A binder to this site on small ribosomal subunit protein uS8 faced a mixed chemical surface. Aromatic and aliphatic side chains lay among lysines and other polar residues, spread over helices, strands and loops. The problem was to cover the nonpolar groups while leaving the charged ones either solvated or paired.

Target sequence: MNSTGIMVRMNVLADALKSINNAEKRGKRQVLIRPCSKVIVRFLTVMMKHGYIGEFEIIDDHRAGKIVVNLTGRLNKCGVISPRFDLQLKDLEKWQNNLLPSRQFGFIVLTTSAGIMDHEEARRKHTGGKILGFFF

Starting nanobody (VHH) sequence: QVQLQESGGGLVQAGGSLRLSCAASGRTSSILFMAWFRQTPGKEREFVAAIFWSGGTTLYADSVKGRLTISRGNAKNTVSLQMNVLKPDDTAVYYCAAFTMGDDGFYLYWGQGTQVTVSS

Predicted structure:
């Protein structure tokens, strides 16, 4: 998120992940995310797939939507990296070693031409992309 | 809050060298990594290089690999960008950035930028 103009543009994904971080830190069982966006839903889907959050429900409020996320207490931290960096597969290990607590815990999330996916899927598909964020 | 001050920009002839420096102040203990970006008029900021605060791991954009080197500076809480074999295409405003990770999220801080002009 960056602007040198008069108006600061909000990064809705960053705001959503910040809300999740704060809710997990405080031991909450749920968190409400507003607005709903496809990028947010896909990021959450990766987190849910790996068991770091519970199921989430999308609520149509006839505006930008809302997401109710069930929290399990298993998530330590999630975050967005912006501006995005091109990630070549050769550099993936450096990002893992410096962003994640260990090779066994956590995931880097990338945006690729084939969609948003974690670094393990990106490696299997032999595709690079841009780093979007991480969780662990 | 982190504050960043770039220095070392200027005019240099093609093939020449220049060293940029960036000093960080404020809550510098929260810095995850520092980076350099550059921008030409009418284009978005382009990633140049990054250095992770712990351990000193470096990353580079392919366009600058082998010519530009990011490192920790001599002074505490500083980073340097050594720029060698400069080309007119390297002309840009160079921005220092600090990425911090706290308990509640990720925060990005920018310097004001320093102009680098490479003449032919």
């Amino acid at each position: 998120m960056n602007s040198t103009g008069i108006m600061v543009r909000m990064n809705v994904l960053a705001d959503a992940l910040k809300s999740i971080n704060n809710a997990e830190k405080r031991g909450k069982r749920q968190v409400l995310i507003r607005p709903c966006s496809k990028v947010i839903v896909r990021f959450l889907t990766v987190m849910m797939k790996h068991g770091y959050i519970g199921e989430f429900e999308i609520i149509d409020d006839h505006r930008a939507g809302k997401i109710v996320v069930n929290l399990t207490g298993r998530l330590n931290k999630c975050g967005v990296i912006s501006p995005r960096f091109d990630l070549q597969l050769k550099d993936l290990e450096k990002w893992q070693n410096n962003l994640l607590p260990s090779r066994q815990f956590g995931f880097i999330v990338l945006t690729t031409s084939a969609g948003i996916m974690d670094h393990e899927e990106a490696r299997r598909k032999h595709t690079g992309g841009k780093i979007l964020g991480f969780f662990f | 809050q982190v504050q960043l001050q770039e220095s070392g920009g200027g005019l240099v002839q093609a093939g020449g060298s220049l060293r940029l420096s960036c000093a960080a102040s404020g809550r510098t203990s929260s810095i995850l990594f520092m980076a350099w970006f550059r921008q030409t008029p009418g284009k978005e900021r382009e990633f140049v290089a990054a250095i992770f605060w712990s351990g000193g791991t470096t990353l580079y954009a392919d366009s600058v690999k082998g010519r530009l080197t990011i490192s920790r500076g001599n002074a505490k809480n500083t980073v340097s960008l050594q720029m060698n074999v400069l080309k007119p295409d390297d002309t840009a405003v160079y921005y220092c950035a600090a990425f911090t990770m706290g308990d509640d999220g990720f925060y990005l801080y920018w310097g004001q930028g320093t102009q680098v002009t490479v003449s032919s």

Residues are numbered sequentially along each chain, not by an antibody scheme. The complexes were modelled and the binding effects computed from their interfaces, with nothing measured. Each trial altered the working design, meaning the best one so far, and was compared with it.

## Trial 1: F33E

The binder's Phe33, in CDR1, rested against target Phe85 and Trp95. Changing it to glutamate was predicted to impair binding severely, and the variant could not be placed reliably on the target. The likely cost was twofold: an aromatic contact was removed, and a carboxylate that needs hydration was put beside two rings. Phe33 stayed.

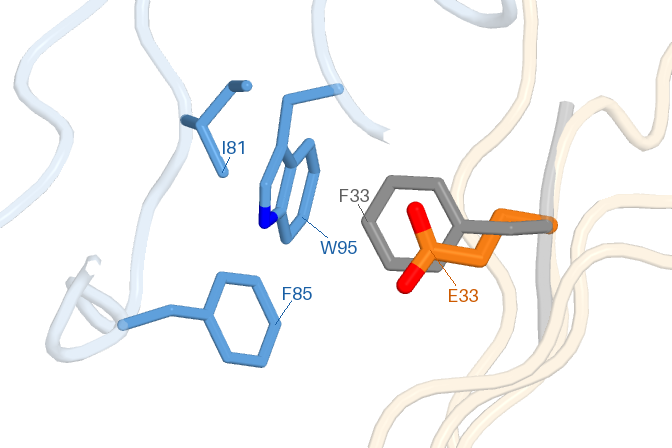
F33E is laid onto the earlier pose, with the old side chain gray, the new one orange, and target Ile81, Phe85 and Trp95 blue. Here and below, any dashes link polar atoms that lie close in one sampled model; the description keeps to bonds found in a majority of the models.

## Trial 2: T58E

Thr58, in the binder's CDR2, hydrogen-bonded through its backbone to target Lys94. Glutamate here left predicted binding essentially unchanged and was not adopted. Glu58 only grazed Lys94, without the hydrogen bond or a salt bridge. Placing an acid near a lysine did not ensure that they paired.

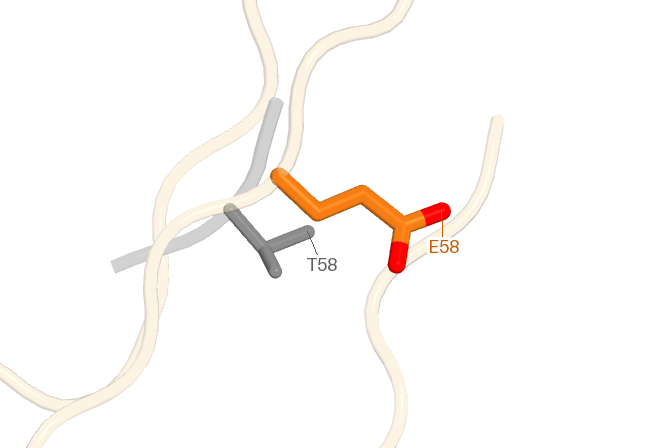
T58E is shown with no target residue close enough to draw.

## Trial 3: F52V+F99W

This trial shrank CDR2 Phe52, which touched target Trp95, Asn98 and Leu99, and enlarged CDR3 Phe99, which touched target Pro83 and Phe85. The pair was predicted to destabilize the complex greatly and was dropped. No dependable pose emerged. Valine may have left a gap, or tryptophan may have crowded the target loop, but their effects could not be separated.

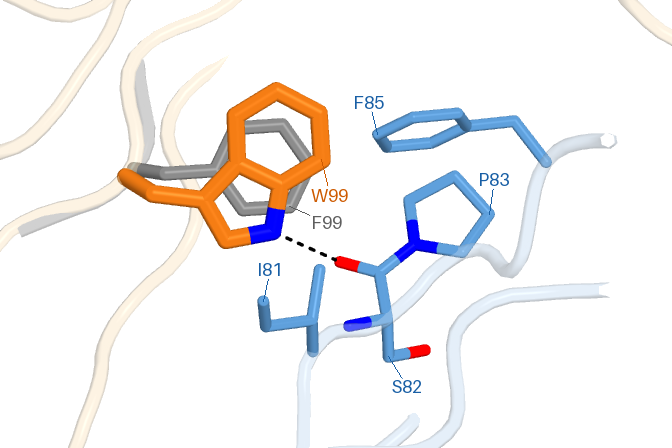
F99W is shown with target Ile81, Ser82, Pro83 and Phe85.

## Trial 4: L59K

Leu59 of CDR2 lay against Asp91, Lys94 and Trp95 on a target helix. The lysine variant was predicted to bind far more weakly, and its position was uncertain. Although lysine could in principle pair with Asp91, repulsion from Lys94 and poorer nonpolar packing against Trp95 probably mattered more. Leucine was retained.

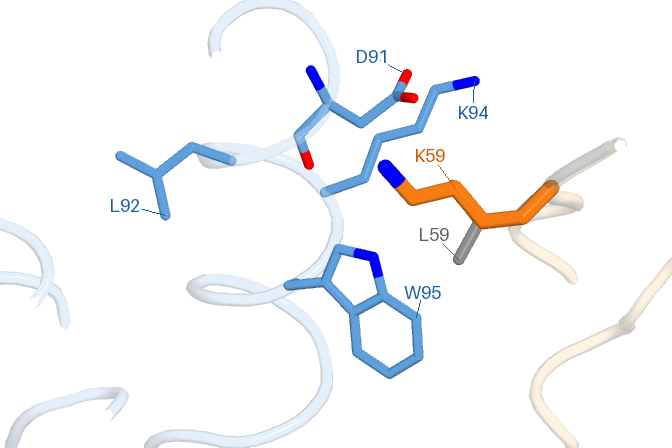
L59K is laid onto the earlier pose beside target Asp91, Leu92, Lys94 and Trp95.

## Trial 5: T58V

Binder Thr58, with its backbone hydrogen bond to target Lys94, was next changed to the similarly shaped valine. Predicted binding was about the same, and threonine stayed. Val58 preserved the bond, which needed no side-chain hydroxyl. Together with the glutamate result, this suggested that the side chain here contributed little.

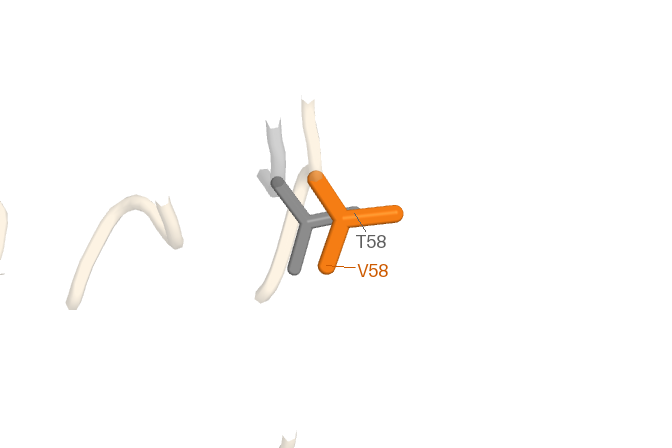
T58V is shown without target residues, as none lay near enough.

## Trial 6: L59Y

Tyrosine replaced binder Leu59 at its contact with target Asp91, Lys94 and Trp95. The change was predicted to diminish binding and was discarded. Without a trustworthy pose, contacts could not explain the loss. The ring with its projecting hydroxyl may have been too long, or too polar at the tip.

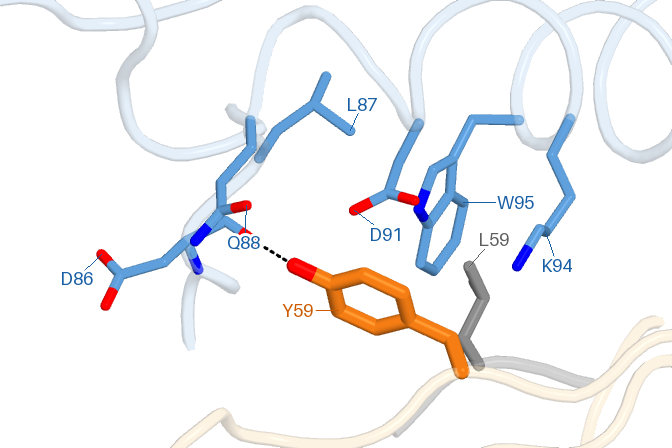
L59Y is shown among target residues including Gln88, Asp91, Lys94 and Trp95.

## Trial 7: L108F

Leu108, in CDR3, only brushed target Ser82 and Pro83. Phenylalanine in its place was predicted to boost binding greatly, and L108F entered the working design. Phe108 settled against target Ile81 and Ser82, where a strand ran into a loop. The larger, flat side chain probably filled space that leucine had left open.

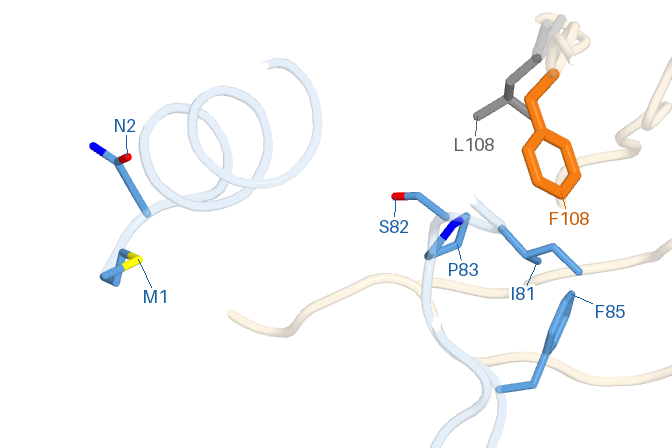
L108F is shown with target residues including Ile81, Ser82, Pro83 and Phe85.

## Trial 8: L59F+G102N

Binder Leu59 contacted target Asp91, Lys94 and Trp95, while CDR3 Gly102 made a backbone hydrogen bond to target Lys77. Changing both had no clear effect on predicted binding, so neither change was kept. Phe59 still touched Lys94 and Trp95, though not Asp91, and Asn102 maintained the backbone bond. Unless the changes offset each other, position 59 tolerated a nonpolar ring, hinting that tyrosine's difficulty had been its hydroxyl.

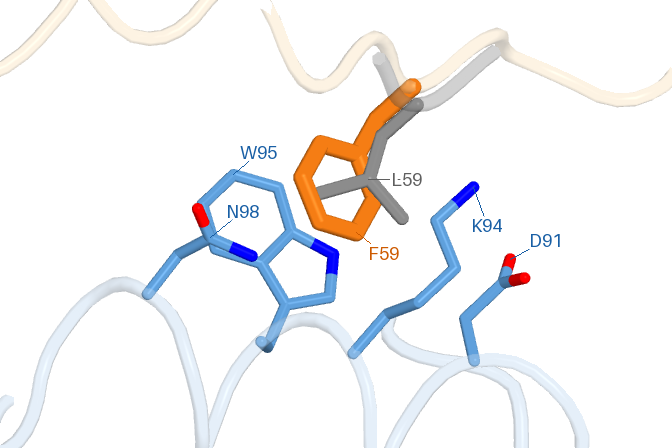
L59F is shown beside target Asp91, Lys94, Trp95 and Asn98.

## Trial 9: M101E

Met101 of CDR3 lay along Lys77 on a target strand. The glutamate variant was predicted to bind more tightly and became the working design. Glu101 kept that packing and added a salt bridge to Lys77, although binder Asp103 lost a backbone hydrogen bond to the same lysine. The charge pair apparently outweighed this loss. Unlike position 58, this position already had its side chain against the lysine.

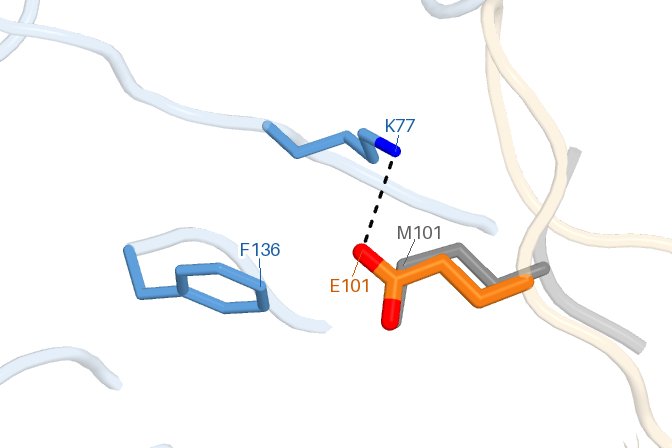
M101E is shown with target Lys77 and Phe136.

## Trial 10: F52Q+Y107H

Binder Phe52 now touched target Trp95 and Asn98, and CDR3 Tyr107 had only a glancing contact with target Lys18. Replacing both was predicted to impair binding heavily, and the working design stood.

The modelled binder shifted. Gln52 hydrogen-bonded to the backbone of target Leu99, His107 touched and hydrogen-bonded to target Ser82, and CDR1 gained contacts with target Leu99 and Leu100. However, binder Phe47 left target Phe85, and binder Thr57 lost its packing with target Lys94 and its hydrogen bond to Asn98. The new contacts seemingly did not repay these losses, though neither change could be blamed alone.

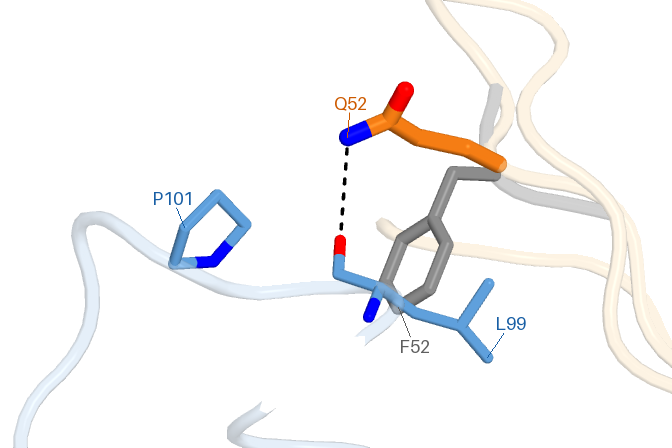
F52Q is shown near target Leu99 and Pro101, with the old binder laid onto the new pose.

## Trial 11: F99Y

In the working design, binder Phe99 now sat against the target's strand residues Ile81 and Phe134. Tyrosine was predicted to leave the complex about as stable and was not adopted. Tyr99 kept both contacts and added a hydrogen bond to the backbone of target Val80. That bond may merely have repaid the cost of taking the hydroxyl out of water.

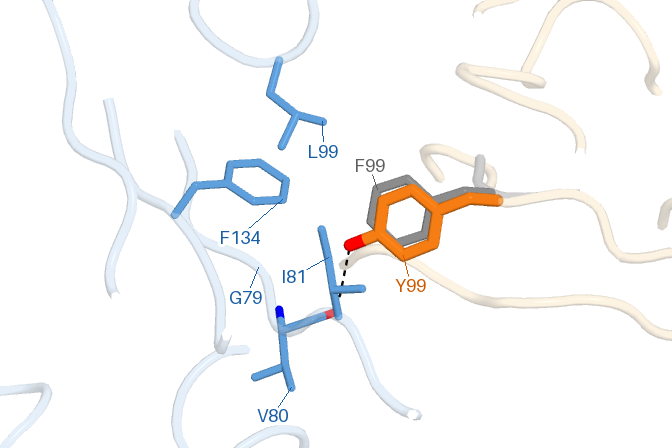
F99Y is shown with target Gly79, Val80, Ile81, Leu99 and Phe134.

## Trial 12: L59K

Lysine again replaced binder Leu59 beside target Asp91, Lys94 and Trp95, this time with L108F and M101E present. It was predicted to destabilize the complex sharply, again gave no reliable pose, and was dropped. The gains in CDR3 apparently could not compensate for a positive charge at this helix contact.

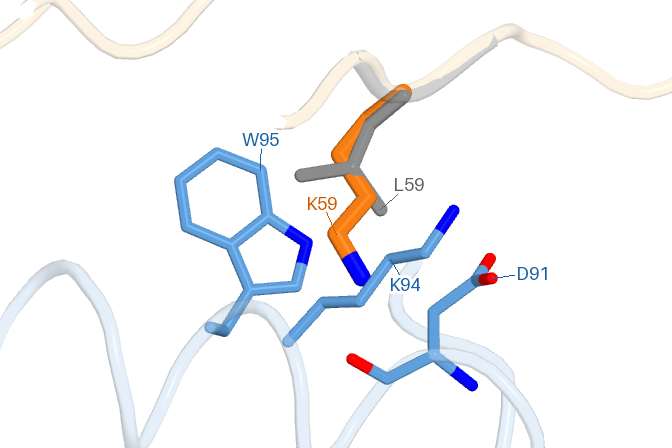
L59K is overlaid on the earlier pose with target Asp91, Lys94 and Trp95.

## Trial 13: F108V

Binder Phe108, at this stage resting on target Ser82, was cut back to valine. This was predicted to diminish binding, so phenylalanine remained. Val108 scarcely reached Ser82, and other CDR3 contacts changed too: Phe99 exchanged target Phe134 for Phe85, Asp104 lost its backbone hydrogen bond to target Asn21, and Phe106 left target Phe136. With both leucine and valine faring worse, the ring probably supplied reach and may have helped position the loop.

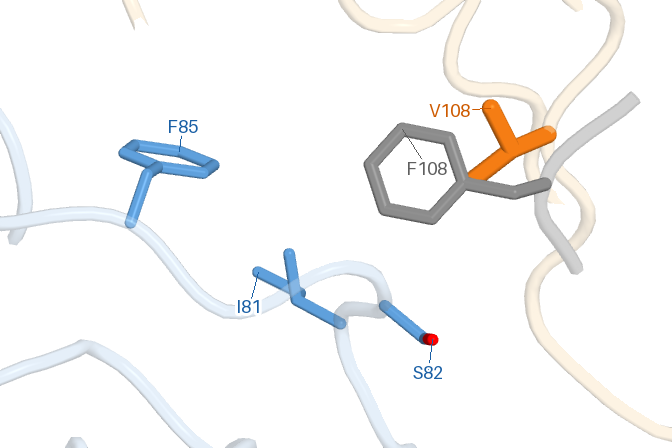
F108V is shown beside target Ile81, Ser82 and Phe85.

## Trial 14: F99G+F106L

Two CDR3 rings were replaced together. Phe99 touched target Ile81 and Phe134, while Phe106 spanned target Lys77, Cys78, Gly79, Phe134 and Phe136. The variant was predicted to bind much more weakly and was set aside.

Gly99 had no consistent partner, and Leu106 lay against Ile81 alone. Binder Thr57 also lost its hydrogen bond to target Asn98, and binder Glu101 its packing with Lys77. Reduced coverage of the strands was a plausible cause, perhaps with added flexibility from glycine, but each change's share was unknown.

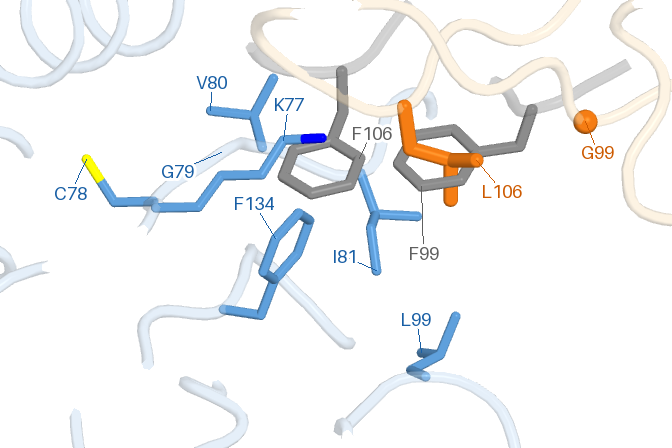
F99G+F106L is shown with target residues including Lys77, Gly79, Ile81 and Phe134.

## Trial 15: L32Y+T57V

Leu32 in CDR1 made no persistent contact with the target. Thr57 in CDR2 touched target Lys94 and Asn98 and hydrogen-bonded to the latter. Together, the two changes were predicted to improve binding, and both were kept.

Tyr32 lightly touched target Leu99 and Phe136, while Val57 retained the packing but gave up the hydrogen bond. These contacts did not clearly explain the gain. Tyrosine may have added some coverage, or valine may have been easier to bury, but neither was tested alone.

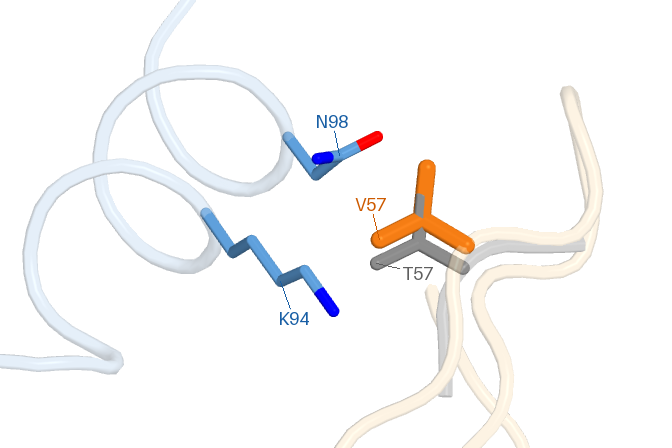
T57V is shown with target Lys94 and Asn98.

The best design overall carried L32Y+T57V+M101E+L108F and was predicted to bind far more tightly than the starting nanobody, with a confidently modelled interface.

Final sequence: QVQLQESGGGLVQAGGSLRLSCAASGRTSSIYFMAWFRQTPGKEREFVAAIFWSGGVTLYADSVKGRLTISRGNAKNTVSLQMNVLKPDDTAVYYCAAFTEGDDGFYFYWGQGTQVTVSS

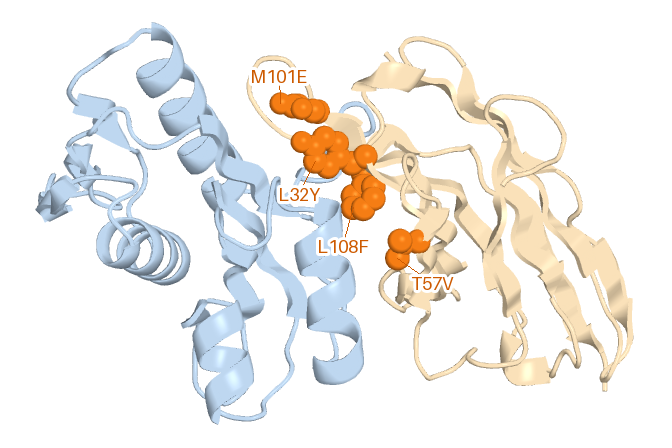
The whole final complex is shown with the target pale blue, the binder pale orange, and side chains that differ from the start as orange spheres.

The predictions favored a broad aromatic face on the binder. Phe33 and Phe52 met target Trp95, while framework Phe37, Phe47 and Trp110, which were never varied, covered the target loop at Pro83 and Phe85. In CDR3, Phe99 and Phe106 covered the target strands, with tyrosine about as good at 99. Phenylalanine at 108, against target Ile81 through Pro83, gave the largest predicted gain.

Around that face, the models favored an acid at binder position 101 to pair with target Lys77, and a nonpolar residue such as leucine at 59. Binder Tyr32 and Val57 were favored as a pair, and position 58 accepted both substitutes tried. Binder Asp62, Asp103 and Asp104 supplied further polar contacts whose importance went untested.

The predictions argued against an acid at binder position 33, lysine or tyrosine at 59, and smaller aliphatic residues at 108, as well as the paired changes that removed rings from 52 or from 99 and 106. Overall, they favored extending the packing and pairing a charge already within reach, while extra hydrogen bonds offered no dependable gain.